Target, a bacterial PemK family transcriptional regulator: MAEVNRGEIWQFSFPTPNRRRPVLVLTRQEILGQLHSVTVAPITTTIRGIPSEVVIGTECGLKMASAANLDNLATVPKSGLRSFVGTVSTDVLAEIREALLFALGFDNV

Starting design, a minibinder of 66 residues: MKELSPEEDKEYRKKRQEEIIEIIRHLHYLFDEKDKKNMKKNAKEVFGKMGFSEEQIEEIKKILSQ

The two are predicted to dock like this:
């Protein structure tokens, strides 16, 4: 099995609709190898411009500018991760942290 | 989009609350110590508005203290 690492973008096969969509792997690195499932942020080309999104693009291996959505985190089986797309930077992971804080309601407390 | 009944809205919020706890359980490592301190300090205000019980809020604080 190809090793999956935190901060990687993979094409994931969703059963309904039957499409591959990119997802960002967020599960902590230390336990990733021991789990059958991973926590991911879905990535879409629809960019709403809200603080719970992180904009990422072709520098990360995507075909076009896209948004990772921290409002729609999912736990998915690792077996559905089909092909490696790329890796996000530490700056993007810092943006993910801030976007997650917003999504949880800690943006102005 | 169909407007939810009071019962359906309550069930949706309960499910969302459970999802938020699981998100924090698995992703709290993304937060630095300043974040965690701030979240614990303000947990009653923020999560109370979302309808979390005191028991749930204490569990969240425990997770953030790991």
């Amino acid at each position: 099995m190809a090793e999956v690492n935190r901060g990687e973008i993979w094409q994931f096969s969703f059963p309904t609709p039957n499409r591959r969509r990119p997802v960002l792997v967020l599960t902590r690195q230390e336990i990733l190898g021991q789990l059958h499932s991973v926590t991911v942020a879905p990535i879409t080309t629809t960019i709403r411009g809200i603080p719970s999104e992180v904009v990422i693009g072709t520098e990360c291996g995507l075909k076009m500018a896209s948004a990772a959505n921290l409002d729609n985190l999912a736990t998915v089986p690792k077996s559905g991760l089909r092909s490696f797309v790329g890796t996000v930077s530490t700056d993007v992971l810092a943006e993910i942290r801030e976007a997650l804080l917003f999504a949880l309601g800690f943006d102005n407390v | 989009m169909k407007e939810l009944s009071p019962e359906e809205d309550k069930e949706y919020r309960k499910k969302r609350q459970e999802e938020i706890i699981e998100i924090i359980r698995h992703l709290h490592y993304l937060f630095d110590e300043k974040d965690k301190k701030n979240m614990k300090k303000n947990a009653k205000e923020v999560f109370g508005k979302m309808g979390f019980s005191e028991e749930q809020i204490e569990e969240i604080k425990k997770i953030l203290s790991q």

The site on the target combined a largely hydrophobic helical surface (Leu93, Ile96, Arg97, Leu100, Leu101 and Leu104) with strand residues such as Thr39 and Thr75 and several surrounding loops. Every structure and effect described here came from computer prediction rather than measurement.

In the starting design, the binder's first helix placed Ile23 against the target's Leu73, and Leu27 against its Leu26, Thr39 and Leu100. Binder Tyr29 lay on the target's Arg6, Thr27 and Arg28 and hydrogen bonded to the backbone of Leu26. From the binder's connecting loop, Phe31 covered the target's Leu100, Leu101 and Leu104, while binder Asp32 and Asp35 formed salt bridges with the target's Arg97. The second helix met the end of the target chain, with Met39, Val46 and Phe47 around the target's Phe106 and Asn42 against its Val109.

The first trial made the change H26Q, and the predicted effect was positive. His26, in the binder's first helix, had only grazed the target's Thr39. Gln26 hydrogen bonded to the target's Thr27 and Thr39, reached the backbone of Thr39 as well, and rested against Thr27 and Leu35. Glutamine carries both a donor and an acceptor on a flexible arm, which probably suited these hydroxyl and backbone groups better than a rigid ring did. This variant became the best design so far.

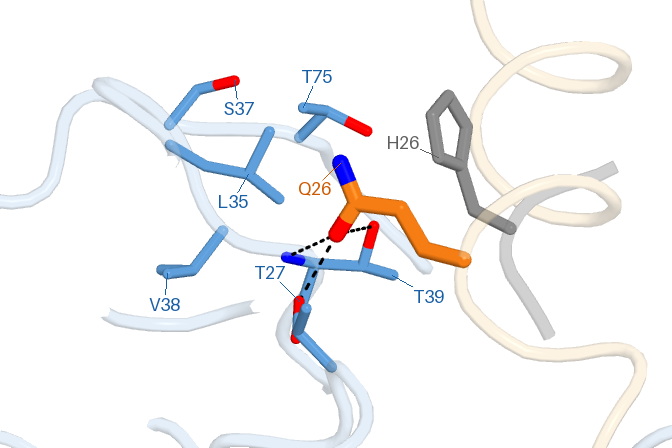
H26Q is shown near the target's Thr27, Leu35 and Thr39, with the old side chain gray, the new one orange and target residues blue. The close-ups each come from a single predicted structure, whose polar contacts are dashed; the text follows the consensus of the predictions, so the two can differ.

With F31L/N42W, the design ranked lower than the best design so far. In the binder's loop, Phe31 had lain across the target's Leu100 and Leu101, whereas Leu31 reached only Leu101. Trp42, in the second helix, met the target's Val109 just as asparagine had. Binder Asp35 gained contact with the target's Leu101, but binder Leu27 lost Leu100. Thinner coverage of the leucine patch was a plausible cause, although the two changes could not be separated. Neither was kept.

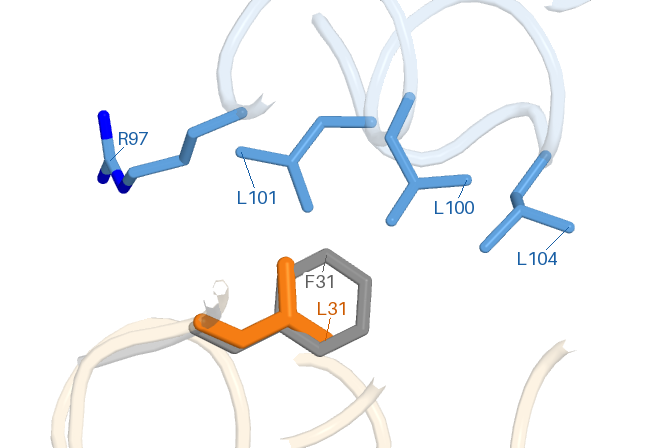
F31L is shown beside the target's Arg97, Leu100, Leu101 and Leu104.

F31N was tried next, and predicted binding was sharply reduced. The variant could not be placed on the target with any confidence, so it had no new contacts to interpret. Asparagine is small and polar, and probably could not replace the broad nonpolar face that Phe31 had offered to the target's Leu100 and Leu101. Phenylalanine stayed.

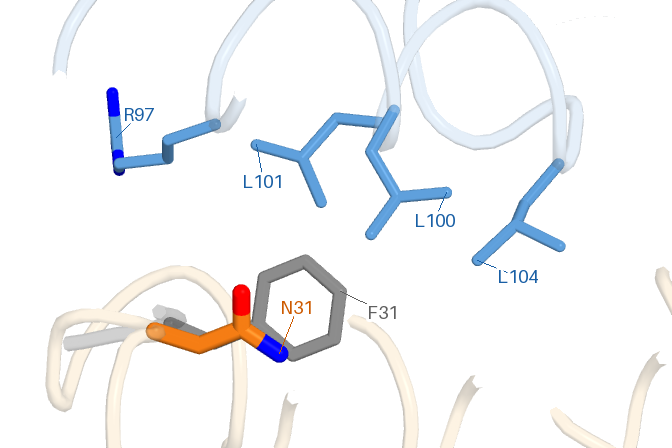
F31N, laid onto the earlier design's pose, is shown with the target's Leu100, Leu101 and Leu104.

The change F47G brought a predicted loss. Phe47, in the binder's second helix, had packed against the target's Phe106, and glycine made no lasting contact. Far along the interface, binder Gln26 also lost its hold on the target's Thr27 and the backbone of Thr39. Removing the ring gave up aromatic packing, and glycine may also have loosened the helix, since it lets the backbone adopt many other shapes. The change was dropped.

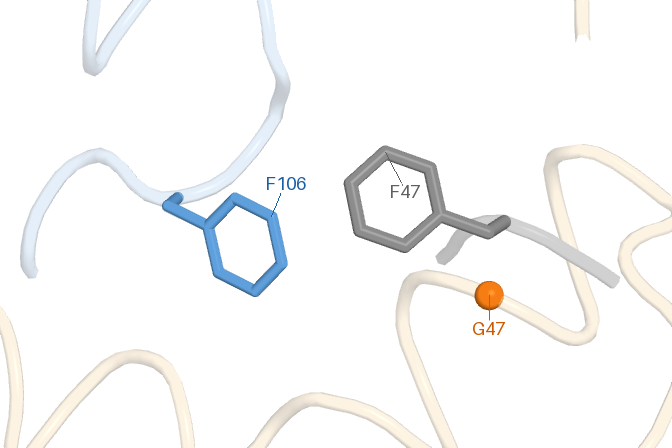
F47G is shown next to the target's Phe106.

The pair Y29F/D35T ranked worse. Phe29, in the first helix, still lay against the target's Arg6 and Arg28, but without tyrosine's hydroxyl it made no hydrogen bond to the backbone of Leu26. Thr35, in the second helix, touched the target's Leu101 instead of forming a salt bridge with Arg97. Binder Phe31 gained contact with that arginine, while Gln26 again lost the target's Thr27 and the Thr39 backbone. Each change removed a polar interaction, so either could have been responsible, and both were discarded.

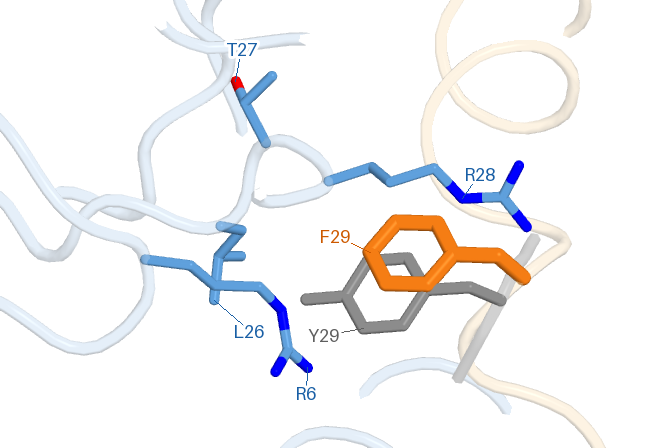
Y29F is shown among the target's Arg6, Leu26, Thr27 and Arg28.

For E22L/H28S, both in the first helix, predicted binding was improved. Leu22 only brushed the target's Thr75, as glutamate had. His28 had scarcely reached the target's Arg28, but Ser28 hydrogen bonded to it. Binder Gln26 also gained a backbone-to-backbone hydrogen bond with Arg28, while losing its bond to the Thr39 backbone. A small serine may have let the helix settle closer to this target loop, though the trial did not isolate it from the leucine. Both changes were carried forward.

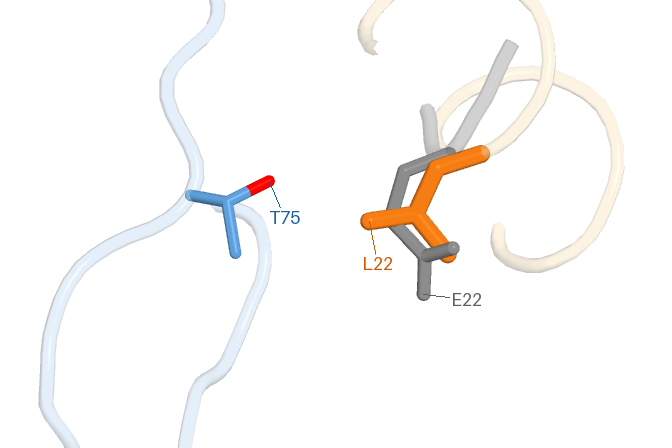
E22L is shown beside the target's Thr75.

N42E had a negative predicted effect. In the second helix, Asn42 had rested on the target's Val109, and Glu42 lay against Phe106 instead. A carboxylate is costly to shield from water beside nonpolar groups, which may have counted against it here, but the contacts alone did not settle the cause. Asparagine was retained.

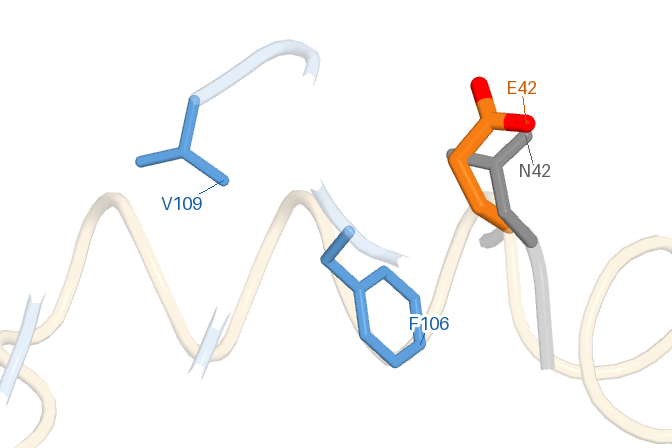
N42E is shown with the target's Phe106 and Val109.

The design carrying E19A/F47W ranked lower. Glu19, in the first helix, had hydrogen bonded to the backbone of the target's Thr75, whereas alanine merely skimmed Asp71. Trp47 kept the contact with the target's Phe106 and added a hydrogen bond to the backbone of Leu104. The binder shifted on the target, bringing its Ile20, Leu22 and Ile23 against the target's Leu104, Leu73 and Leu100, respectively, and pulling Gln26 away from the target's Thr27 and Arg28. The new packing apparently did not repay the lost polar contacts. Either change could have driven the movement, and neither was adopted.

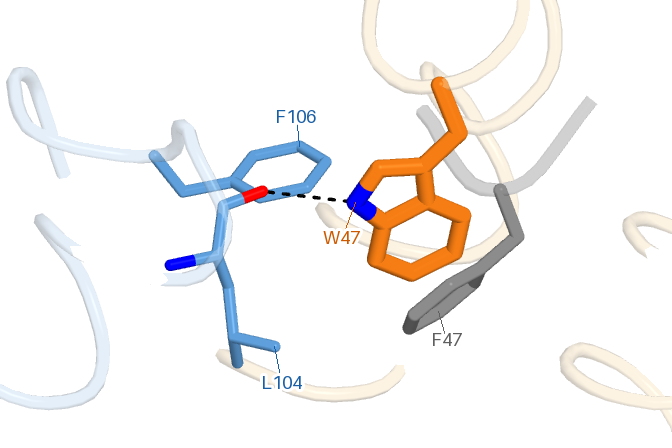
F47W is shown near the target's Leu104 and Phe106.

L27Y produced a large predicted loss. Leu27, in the first helix, had been enclosed by the target's Leu26, Thr39, Leu73 and Leu100, and with tyrosine no reliable arrangement of the complex emerged. A long, rigid ring was probably too much for such a confined position. The change was rejected.

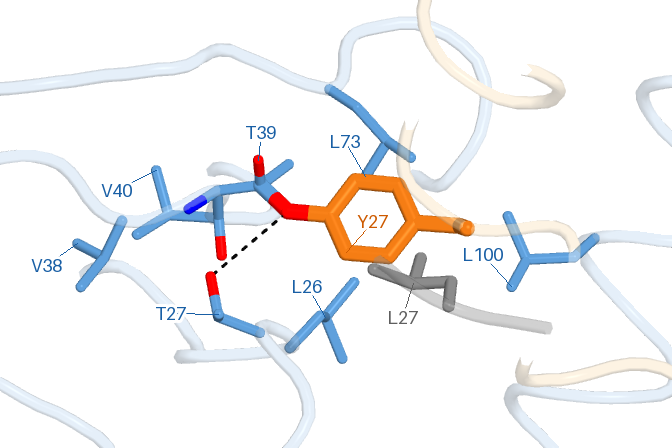
L27Y is shown among the target's Leu26, Thr39, Leu73 and Leu100.

L27T, at the same position, ranked higher than the best design so far. Binder Thr27 kept the contacts with the target's Leu26 and Thr39 but no longer reached Leu73 or Leu100. Next to it, Gln26 recovered its hydrogen bond to the backbone of the target's Thr39. Together with the tyrosine result, this suggested that space was tight and that a compact side chain let its neighbor sit better, even at the cost of some hydrophobic packing. Thr27 joined the best design so far.

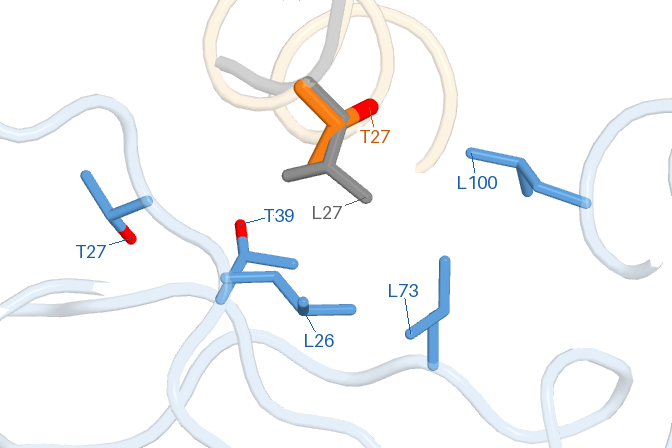
L27T is shown with the target's Leu26, Thr27, Thr39, Leu73 and Leu100.

Predicted binding was reduced by F31M. Methionine in the binder's loop touched the target's Leu100 but not Leu101, where phenylalanine had covered both. Binder Asp35 came against Leu101, and binder Asn42 lost the target's Val109. In light of the leucine and asparagine variants, nonpolar character alone seemed insufficient, and the breadth of the ring probably mattered too. Phe31 remained.

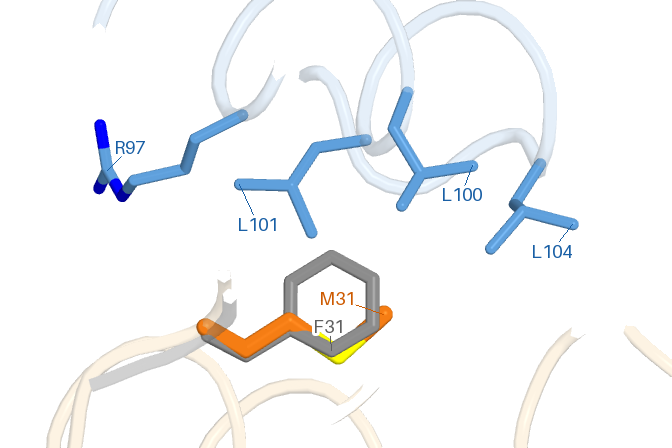
F31M is shown beside the target's Arg97, Leu100, Leu101 and Leu104.

Y29W ranked far worse. Like tyrosine, Trp29 lay against the target's Arg6, Leu26 and Arg28 and hydrogen bonded to the Leu26 backbone. It also reached the target's Leu93, and binder Leu30 gained contact with Ile96. Along the same helix, however, binder Arg16, Glu19 and Gln26 lost hydrogen bonds to the target's Leu73, Thr75 and Thr27, respectively. The larger ring may have nudged the helix out of place, so that a richer local fit came at the expense of the wider interface. Tyrosine was kept.

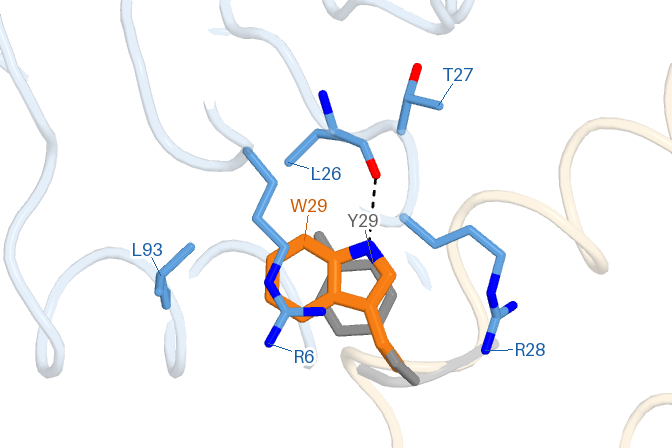
Y29W is shown among the target's Arg6, Leu26, Arg28 and Leu93.

The predicted effect of E19Y was strongly negative. Glu19 had rested on the target's Thr75 and hydrogen bonded to both its side chain and its backbone. Tyr19 packed against Ala74 and Thr75 and kept only the backbone bond. The binder also lost Arg16's bond to the target's Leu73, along with the packing of its Thr27 on Leu26 and its Asn42 on Val109. A carboxylate can accept hydrogen bonds through both oxygens, an arrangement that neither tyrosine nor the earlier alanine could presumably reproduce. Glutamate stayed.

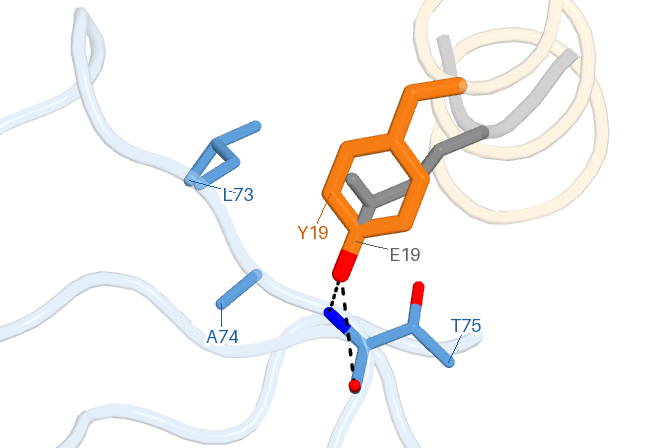
E19Y is shown near the target's Leu73, Ala74 and Thr75.

R16F led to a predicted loss. Arg16, in the first helix, had hydrogen bonded to the backbone of the target's Leu73. Phenylalanine has no side-chain donor and found no stable contact, and binder Gln26 lost its hydrogen bonds to the target's Thr27 and Thr39. The arginine may therefore have helped hold the whole helix in position. The change was not kept.

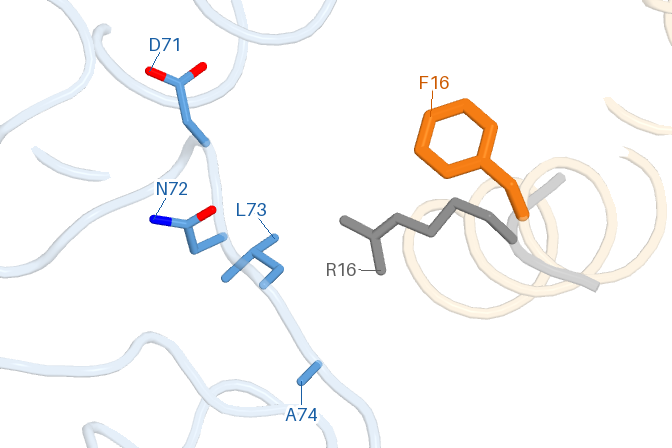
R16F is shown with the target's Asp71, Asn72, Leu73 and Ala74.

After M50Y, predicted binding was essentially unchanged. Met50, in the second helix, had made only glancing contact with the target's Leu104, and tyrosine made no consistent contact at all. The position seemed too peripheral for the swap to matter, and methionine was left in place.

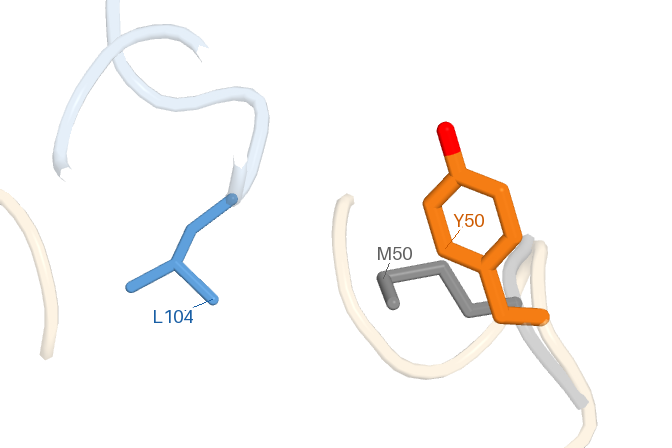
M50Y is shown next to the target's Leu104.

L22Y ranked about level with the best design so far. Leu22 by now packed against the target's Thr75, while Tyr22 lightly brushed Leu35, Thr39 and Thr75. Binder Arg16 and Glu19 lost their hydrogen bonds to the target's Leu73 and Thr75, and the contacts did not explain why this carried no apparent cost. Leucine was retained.

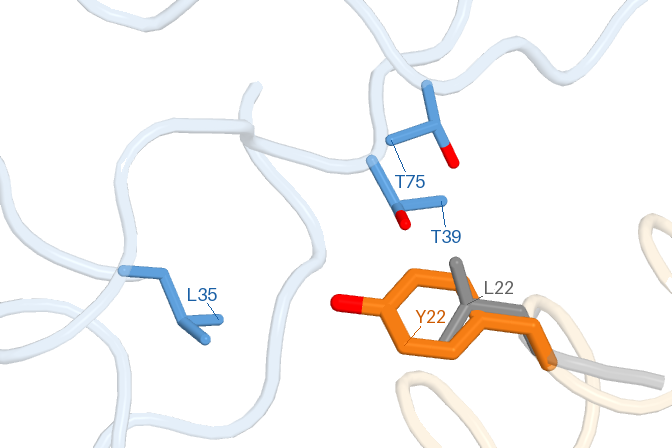
L22Y is shown beside the target's Leu35, Thr39 and Thr75.

With R16V, the design ranked much lower. Valine gave up the hydrogen bond to the backbone of the target's Leu73 and made no persistent contact of its own, while binder Val46 lost the target's Gly105. As with phenylalanine, the missing donor was a likely cause. Valine's short reach and weak preference for helices may have added to the loss. Arg16 stayed.

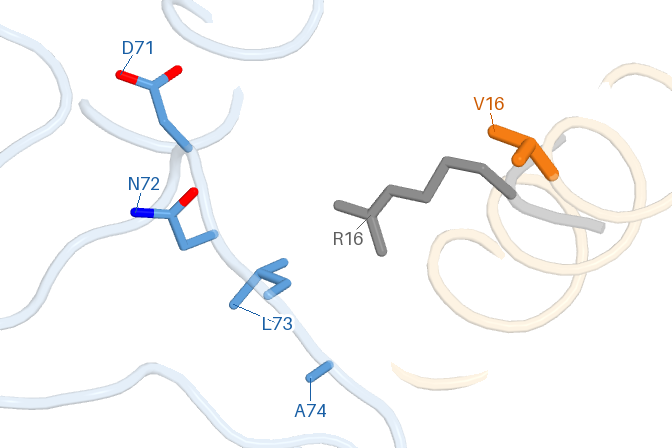
R16V is shown with the target's Asp71, Asn72, Leu73 and Ala74.

I23W had a negative predicted effect. Ile23, in the first helix, had packed against the target's Thr39 and Leu73. Tryptophan kept both, reached Ala74 and hydrogen bonded to Thr75. Binder Ile24, Thr27 and Leu30 also gained contacts with the target's Leu104, Leu100 and Leu93, respectively, but Arg16 and Glu19 lost their bonds to the target's Leu73 and Thr75. The bulky ring may have altered how the helix sat, though L22Y had lost the same bonds without penalty, so they were unlikely to be the whole explanation. The change was discarded.

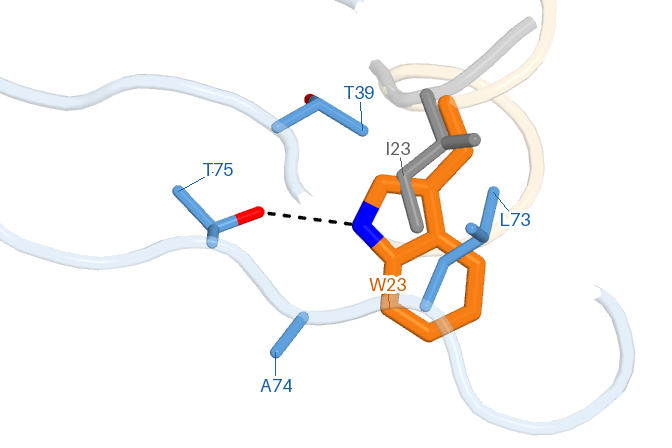
I23W is shown among the target's Thr39, Leu73, Ala74 and Thr75.

Y29L/F31L brought a large predicted loss. Leu29 touched only the target's Arg28, giving up tyrosine's contacts with Arg6 and Leu26 and its hydrogen bond to the backbone. Leu31 again reached the target's Leu101 but not Leu100. Binder Ile20 gained contact with the target's Leu104, while Arg16 and Glu19 lost their bonds to Leu73 and Thr75. Replacing both rings probably left this end of the helix and the adjoining loop poorly supported, although the share of each change was unknown. Neither was kept.

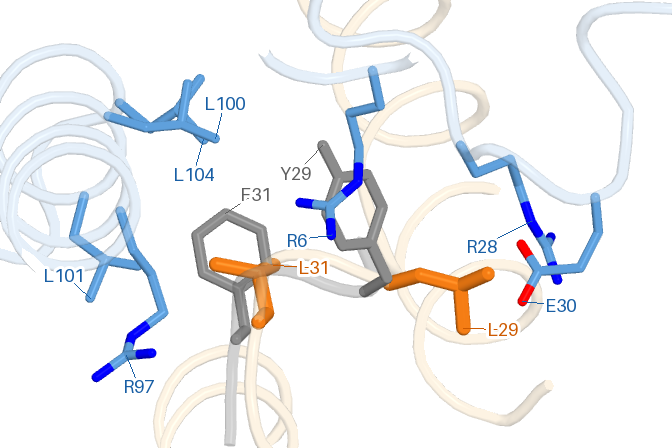
Y29L/F31L is shown with the target's Arg6, Arg28, Leu100 and Leu101.

The best design overall carried E22L/H26Q/L27T/H28S. It ranked far higher than the starting design, and its interface was predicted with confidence.

Final sequence: MKELSPEEDKEYRKKRQEEIILIIRQTSYLFDEKDKKNMKKNAKEVFGKMGFSEEQIEEIKKILSQ

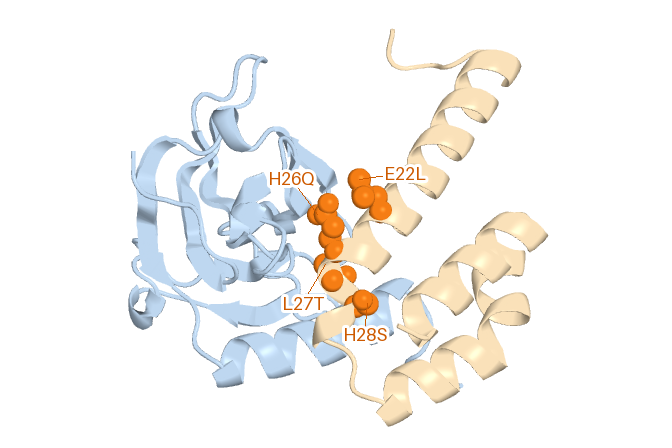
The whole final complex is shown with the target pale blue, the binder pale orange and the side chains that differ from the start as orange spheres.

The predictions favored a binder whose first helix made well-placed hydrogen bonds to the target's strands and loops. That meant a long donor, arginine, at binder position 16 for the backbone of Leu73, glutamate at 19 for Thr75, and glutamine at 26 for Thr27 and Thr39. Between and beside them, the preferred side chains were modest in size: isoleucine at 23 and threonine at 27. Serine at 28, bonded to the target's Arg28, was favored as a pair with leucine at 22. Positions 22 and 50 both tolerated tyrosine without benefit.

Aromatic rings were favored where the starting design already had them, with tyrosine at binder position 29 against the target's Arg6, Leu26 and Arg28, phenylalanine at 31 across Leu100 and Leu101, and phenylalanine at 47 against Phe106. Binder Asp32 and Asp35 remained paired with the target's Arg97, though neither was tested alone, and neutral asparagine was preferred to glutamate at 42. The predictions argued against bulky rings at 19, 23 and 27, tryptophan at 29, nonpolar replacements at 16, and smaller or polar side chains at 31. Extra contacts at a changed residue were a poor guide when the rest of the helix lost its fit.